# Fitting a Minibinder to an LRAT Domain-Containing Protein

A phenylalanine in a proline-rich loop marks this site on our target, an LRAT domain-containing protein. Our 64-residue minibinder lays its second helix against that ring, while its first and third helices reach a patch of hydrophobic strands.

Target sequence: MTEAAIPLGTVKTTPAQDQSPAQLYLVGQEDFVIPVVFPDYLIHIDGYEAEIFGRKITIPAQKAPYLGHAGVLIVNGKNGLTKYYEYGRYGPDGKTRSGKIPDVALKGGMITESSLKKTLRAVSSNHGQSGRIAGVVLRGQVFDQALAWLKAKEAENADPKRQAYDLGNYNCMTFVADLVDHIGLDSPFRPPVVIPSAYMKQFQFSNPDLDYDYVNDTLEISD

Starting binder: GITKEELEEFLEELDEGMNDEYLEKSYKKLKKQSGFSREKFDKHMEEYVETSKKVFKELFKNFN

Predicted complex (target, then binder):
């Protein structure tokens, strides 16, 4: 049974003429970075003081709609090793968390659709309130650099002087954008308030977008 | 909490933060990435502002 490979970015099918095997190998083994948003996610707020536009305001205790939640998948293009990380307010202040999820499978250097669905379903079940996912696929030779940055952010959890969570400009989505910037890929220019679901649409202007429907377990990739 | 007047002030600050400097920088970056038109960008940014205002209105709809 031939499983369809997801057409994520440009596929290099031209034979390597006048190129060394090492150069062809580099072109054919790009990694994947997959920013994701759960647009329907209800953020639990315990009630806290936030600083918005330089003004201190009490955010009431509530379950907040419309913001969404964000995280990022990184995939090693050589072997399909897949890691998920997110940042959110999971205690007295913001924390970075990793998630246990299935690795994807690769075929011809591309992620197979069935493996990506299984991984995305696990991400949503464990971290997205079993809601739909909107995302994009970014490519580059970036897995090791991304993983190192993510592990350093997770290690910052032990630092009481780390930058504080801020609903508008230091949140789950800015965490993803910071990773993308750090590894030399392009994130959209940031508005004064970074809303995960809205900011993701800017990513989707210039990258293959990904839409996963948890209820029906369907995945759509479009250019 | 905040009052209705404070909410309106925040919505005004959101509009002011989406100023010409921000819009120009954002357009240049997105155009470099994708090459799409200014008209498509302007429509998207209007939707972004509407979404942002919806978020703040919902966060504070039941608290003054």
């Amino acid at each position: 049974m031939t499983e369809a490979a997801i057409p994520l970015g440009t596929v290099k099918t031209t034979p390597a003429q006048d190129q060394s095997p090492a150069q062809l190998y580099l072109v054919g083994q790009e990694d994947f970075v997959i920013p994701v948003v759960f647009p329907d996610y209800l953020i639990h707020i315990d009630g806290y003081e936030a600083e918005i536009f330089g003004r201190k305001i009490t955010i009431p205790a509530q379950k907040a709609p419309y913001l969404g939640h964000a995280g990022v998948l990184i995939v090693n293009g050589k072997n399909g090793l897949t890691k998920y990380y997110e940042y959110g307010r999971y205690g007295p202040d913001g924390k970075t968390r990793s998630g246990k999820i299935p690795d994807v499978a690769l075929k011809g250097g591309m992620i197979t659709e069935s493996s990506l669905k299984k991984t995305l379903r696990a991400v949503s079940s464990n971290h997205g309130q079993s809601g739909r996912i909107a995302g994009v696929v970014l490519r580059g030779q970036v897995f090791d650099q991304a993983l190192a940055w993510l592990k350093a952010k997770e290690a910052e959890n032990a630092d009481p002087k780390r930058q504080a969570y801020d609903l508008g400009n230091y949140n789950c989505m800015t965490f993803v954008a910071d990773l993308v910037d750090h590894i030399g890929l392009d994130s959209p220019f940031r508005p004064p308030v970074v809303i995960p679901s809205a900011y993701m649409k800017q990513f989707q202007f210039s990258n293959p977008d990904l839409d996963y429907d948890y209820v029906n377990d369907t995945l759509e990739i479009s250019d | 909490g905040i009052t209705k007047e404070e909410l309106e002030e925040f919505l005004e600050e959101l509009d002011e933060g989406m100023n010409d400097e921000y819009l120009e920088k954002s357009y240049k970056k997105l155009k470099k990435q994708s090459g799409f038109s200014r008209e498509k960008f302007d429509k998207h940014m209007e939707e972004y502002v509407e979404t942002s205002k919806k978020v703040f209105k919902e966060l504070f709809k039941n608290f003054n």

Nothing here is measured; every structure and every effect on binding is a prediction. Each candidate is made from, and compared with, the best design so far, which we call the parent.

## 1. Position 44

Is the effect of histidine 44 to tryptophan on affinity positive, negative, or null?

Result: Negative, by prediction. The binder's His44, on helix 3, rests against target Lys201, Gln202 and Phe205. The bulkier indole may not fit against that helix, though there is no reliable structure to check.

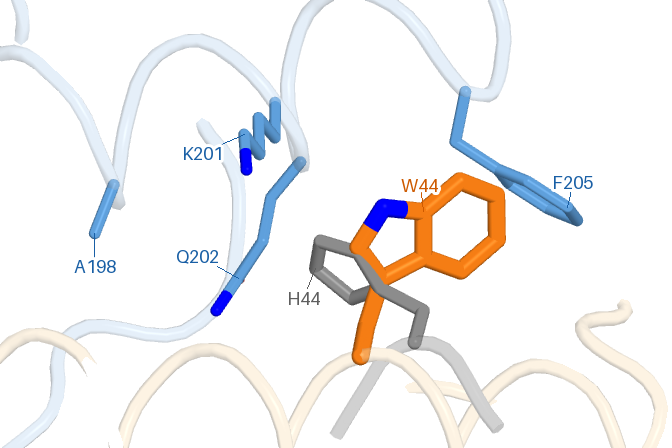
Histidine 44 (gray) to tryptophan (orange), with target Lys201, Gln202 and Phe205 in blue. Here and below, any dashes link polar atoms that lie close in one sampled model; some don't hold up in repeat predictions, and the text doesn't count them.

## 2. Positions 2 and 26

What do isoleucine 2 to leucine and serine 26 to isoleucine together do to binding?

Result: They greatly weaken predicted binding. In the parent, Ile2 touches target Ile57, and Ser26 touches target Phe189, our loop phenylalanine. The candidate cannot be placed with confidence, and this pair alone cannot tell us which replacement is responsible.

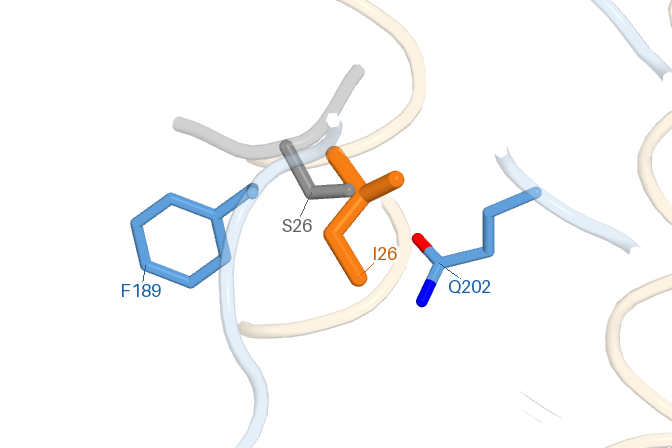
Serine 26 to isoleucine, beside target Phe189 and Gln202.

## 3. Position 54

If lysine 54 to phenylalanine were adopted, would it be worth keeping?

Result: Not especially; modelled binding barely changes. Either side chain leans from helix 3 onto target Tyr66, so lysine's hydrocarbon stem may already supply what a ring offers. The parent stays.

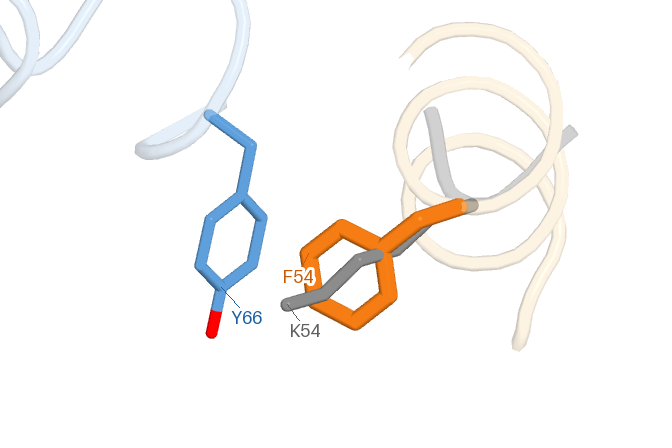
Lysine 54 to phenylalanine, next to target Tyr66.

## 4. Position 44

Does histidine 44 to isoleucine have a positive, negative, or null effect on affinity?

Result: Essentially null, as computed. Isoleucine keeps contact with target Lys201 and Phe205 but loses Gln202, while the binder's Glu47 gains a salt bridge to target Lys201. These changes may cancel, and His44 remains.

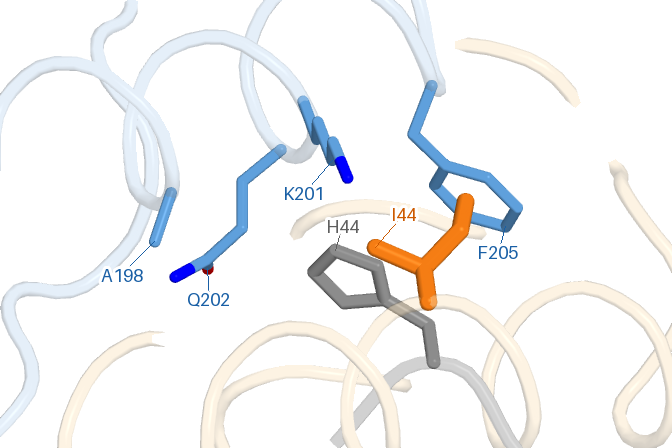
Histidine 44 to isoleucine, with target Lys201, Gln202 and Phe205.

## 5. Positions 2 and 17

What happens to binding with isoleucine 2 to valine and glycine 17 to aspartate?

Result: Predicted binding weakens. Val2 still reaches target Ile57, and Asp17 settles on target Pro192, which glycine only grazes. However, the binder's Met18 loses that proline, and its Tyr22 loses target Arg190. A carboxylate may suit this nonpolar spot poorly, but the shorter valine could also be responsible.

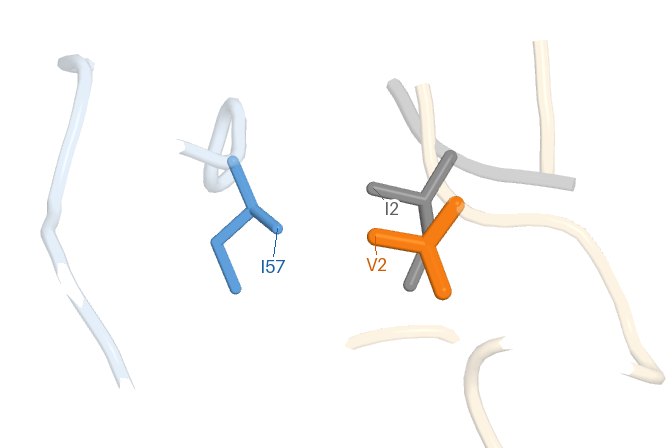
Isoleucine 2 to valine, beside target Ile57.

## 6. Position 56

Would phenylalanine 56 to leucine be worth keeping?

Result: No, binding is expected to decline. Phe56 extends from helix 3 to target Ile52 and Val193, linking a strand with the proline-rich loop. Leucine is hydrophobic too, but perhaps too small to span them; its placement is uncertain.

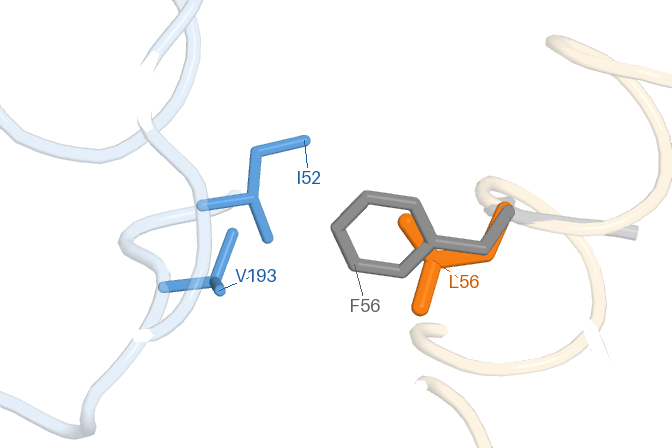
Phenylalanine 56 to leucine, with target Ile52 and Val193.

## 7. Position 44

Is histidine 44 to phenylalanine positive, negative, or null for affinity?

Result: Negative, the prediction says, with no dependable bound structure. Tryptophan and phenylalanine both do worse here, while isoleucine is tolerated. We can infer that the space beside target Gln202 and Phe205 accepts a nonpolar group but disfavors rings larger than histidine's.

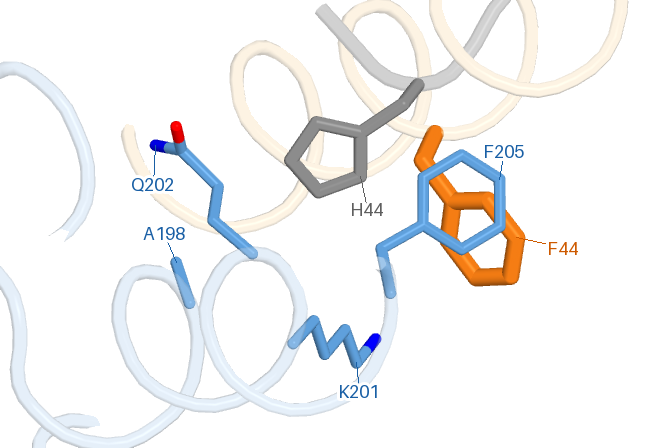
Histidine 44 to phenylalanine, near target Lys201, Gln202 and Phe205.

## 8. Position 10

What does phenylalanine 10 to tyrosine do to binding?

Result: Nothing notable; computed binding holds steady. Phe10, on helix 1, lies against target Arg55 and Ile57, whereas the more polar tyrosine finds no lasting partner. The lost contacts do not explain the unchanged outcome, and we keep the parent.

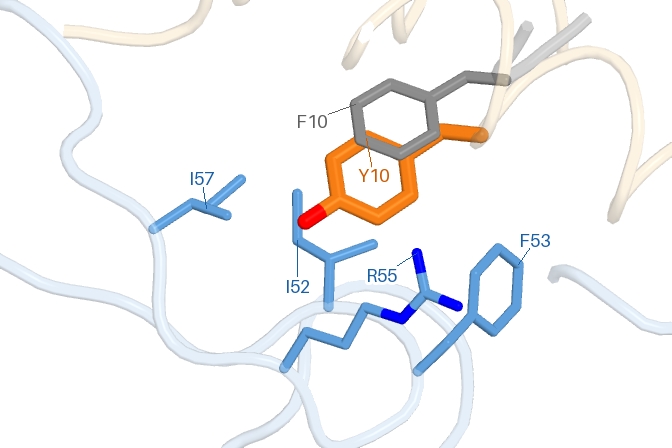
Phenylalanine 10 to tyrosine, with target Ile52, Phe53, Arg55 and Ile57.

## 9. Position 26

If serine 26 to isoleucine were adopted alone, would it be worth keeping?

Result: No, predicted binding declines, and the bound arrangement is unclear. A branched side chain may crowd target Phe189 where the small serine fits. The loss is milder than in candidate 2, suggesting that the binder's Leu2 adds harm there.

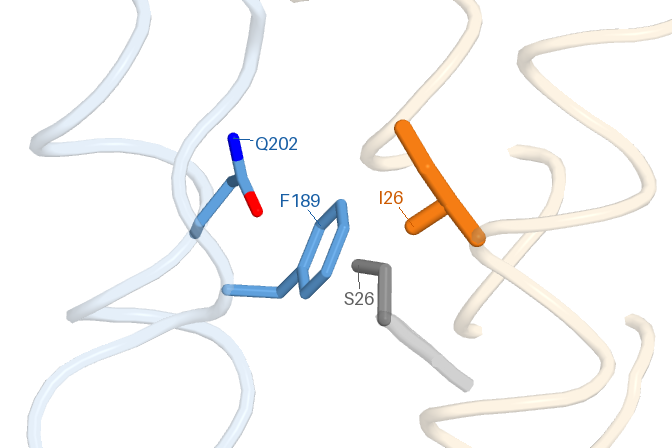
Serine 26 to isoleucine, near target Phe189 and Gln202.

## 10. Position 13

Is the effect of glutamate 13 to methionine positive, negative, or null?

Result: About null for modelled affinity. Both side chains reach from helix 1 to target Phe53. Glutamate's methylene groups may cover that ring well enough, and methionine is not carried forward.

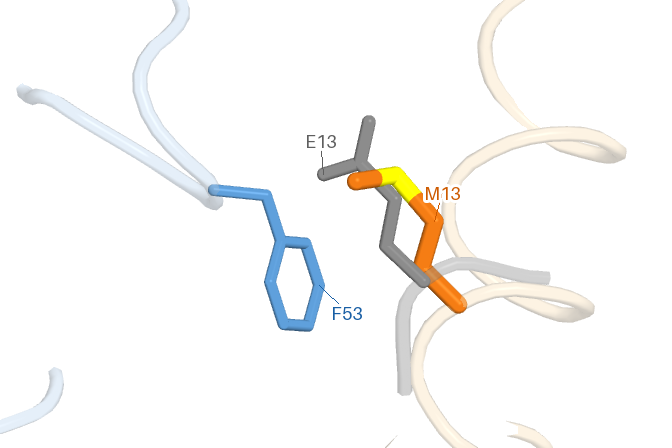
Glutamate 13 to methionine, beside target Phe53.

## 11. Positions 22 and 48

What do tyrosine 22 to phenylalanine and tyrosine 48 to phenylalanine do to binding?

Result: They weaken it in the prediction. The parent's Tyr22 lies along target Phe189, Arg190 and Pro191. Its Tyr48 nestles among target Pro191, Ala198 and Tyr199 and hydrogen-bonds to the backbone of Val193 and Ile195. Phenylalanine lacks the hydroxyl for those bonds. That is a plausible cause, but the replacements come together and yield no trustworthy structure.

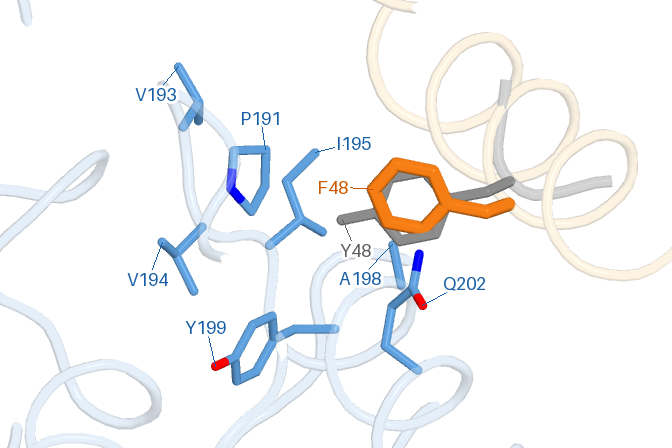
Tyrosine 48 to phenylalanine, among target Pro191, Val193, Ile195, Ala198 and Tyr199.

## 12. Position 36

Would phenylalanine 36 to isoleucine be worth keeping?

Result: Yes, predicted binding improves greatly, and this becomes the parent. Both residues touch target Phe205 from the loop between helices 2 and 3, but their neighbors' contacts differ. The binder's Ser34 now meets Phe205 too, its Lys29 forms a salt bridge with target Asp186, and its His44 hydrogen-bonds to target Gln202. Its Gln33 gives up a hydrogen bond to target Ser206. The compact isoleucine probably lets this whole region seat better.

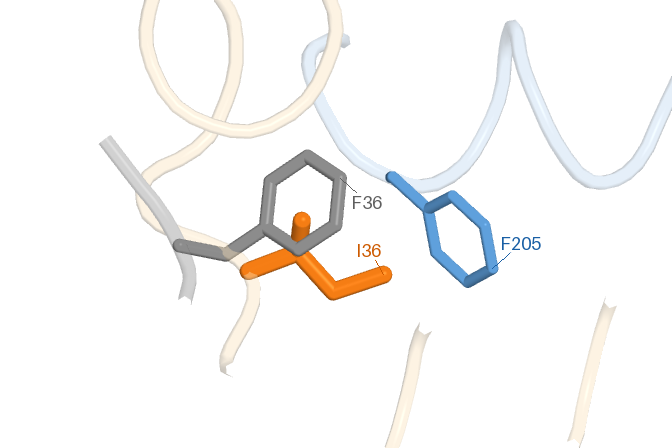
Phenylalanine 36 to isoleucine, next to target Phe205.

## 13. Position 18

Is methionine 18 to phenylalanine positive, negative, or null for affinity?

Result: Positive, as modelled, so Phe18 joins Ile36 in the parent. From the loop after helix 1, the ring keeps methionine's contacts with target Pro191 and Pro192 and adds Val193. The binder's Tyr22 also gains target Pro192. Aromatic faces stack well on prolines, which may explain the improvement.

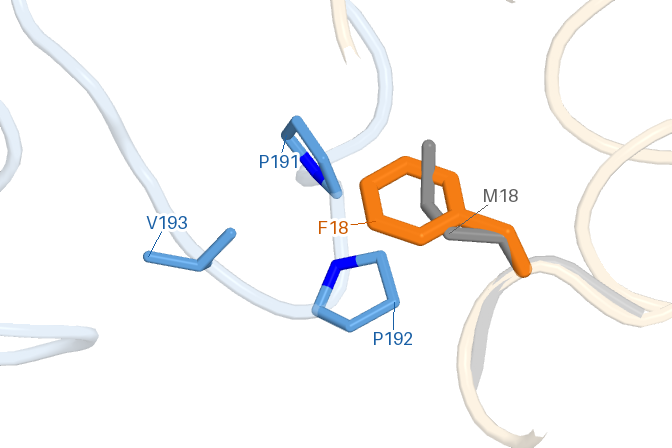
Methionine 18 to phenylalanine, with target Pro191, Pro192 and Val193.

## 14. Position 29

What does lysine 29 to asparagine do to binding?

Result: Little; expected binding holds steady. On helix 2, Lys29 pairs with target Asp186 and hydrogen-bonds to the backbone of Ser187. Asparagine trades these for a bond to the backbone of target Phe189, a residue both side chains rest against. The exchange appears even, and Lys29 stays.

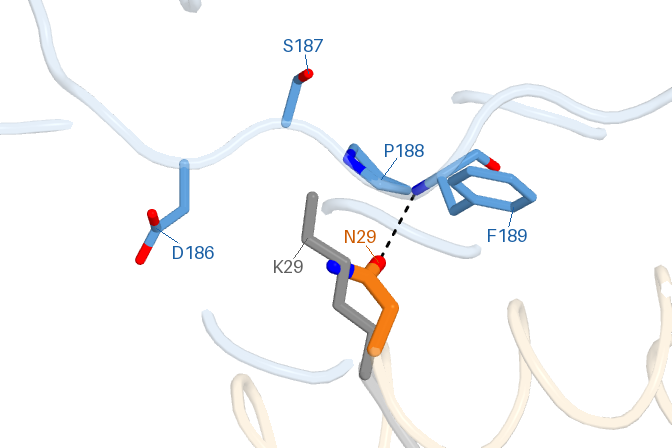
Lysine 29 to asparagine, near target Asp186, Ser187 and Phe189.

## 15. Positions 10 and 17

If phenylalanine 10 to isoleucine and glycine 17 to lysine were adopted, would they be worth keeping?

Result: Yes, computed binding improves, and both are kept. Ile10 leaves target Arg55, retains Ile57 and gains Ile52 and Phe53, a hydrophobic cluster suited to a branched side chain. Lys17 lies against target Phe53 and Pro192, where glycine only brushes the proline. The binder's Glu13 regains target Phe53, although its Phe18 loses target Val193. Fuller coverage of this patch may be the reason, but we cannot credit either replacement alone.

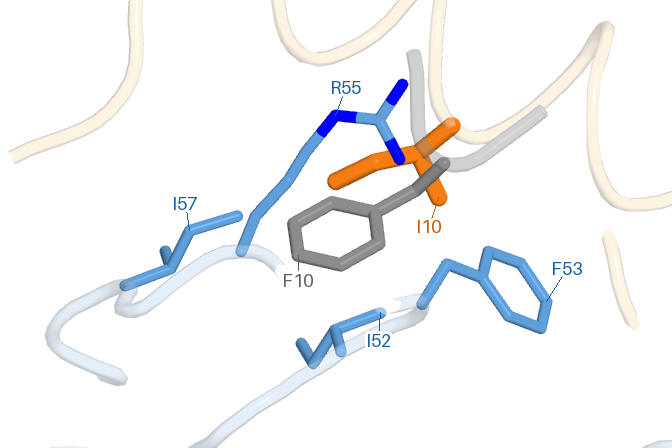
Phenylalanine 10 to isoleucine, among target Ile52, Phe53, Arg55 and Ile57.

## What does this target want?

The best design is candidate 15, which carries Ile10, Lys17, Phe18 and Ile36 and is predicted to bind far better than the start.

Final binder: GITKEELEEILEELDEKFNDEYLEKSYKKLKKQSGISREKFDKHMEEYVETSKKVFKELFKNFN

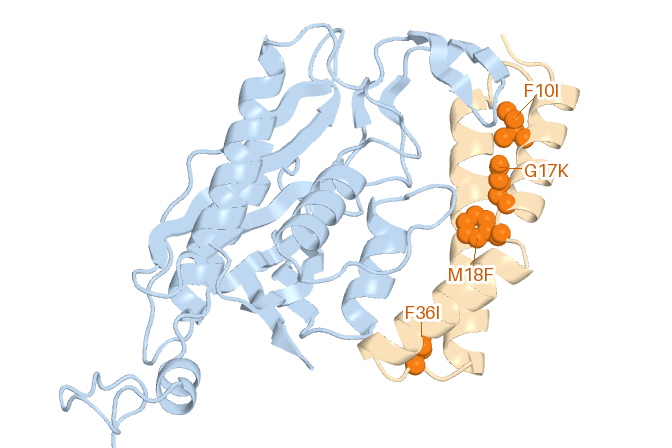
The final complex, with the target pale blue, the binder pale orange and side chains that differ from the start as orange spheres.

Against the target's hydrophobic strands, the predictions favor a binder with Ile2, a full aromatic ring at 56, and Ile10 together with Lys17. Along the proline-rich loop, they favor phenylalanine at binder position 18, a small serine at 26, and tyrosines at 22 and 48, the latter bonding to the target's backbone. Beside target Phe205, they favor a compact hydrophobe at binder position 36, where isoleucine gives the largest gain, and a modest side chain such as histidine at 44.

Binder positions 13, 29 and 54 tolerate the alternatives tried. The predictions argue against larger rings at 44, isoleucine at 26, leucine at 56, valine at 2 combined with aspartate at 17, and removing the hydroxyls at 22 and 48 together.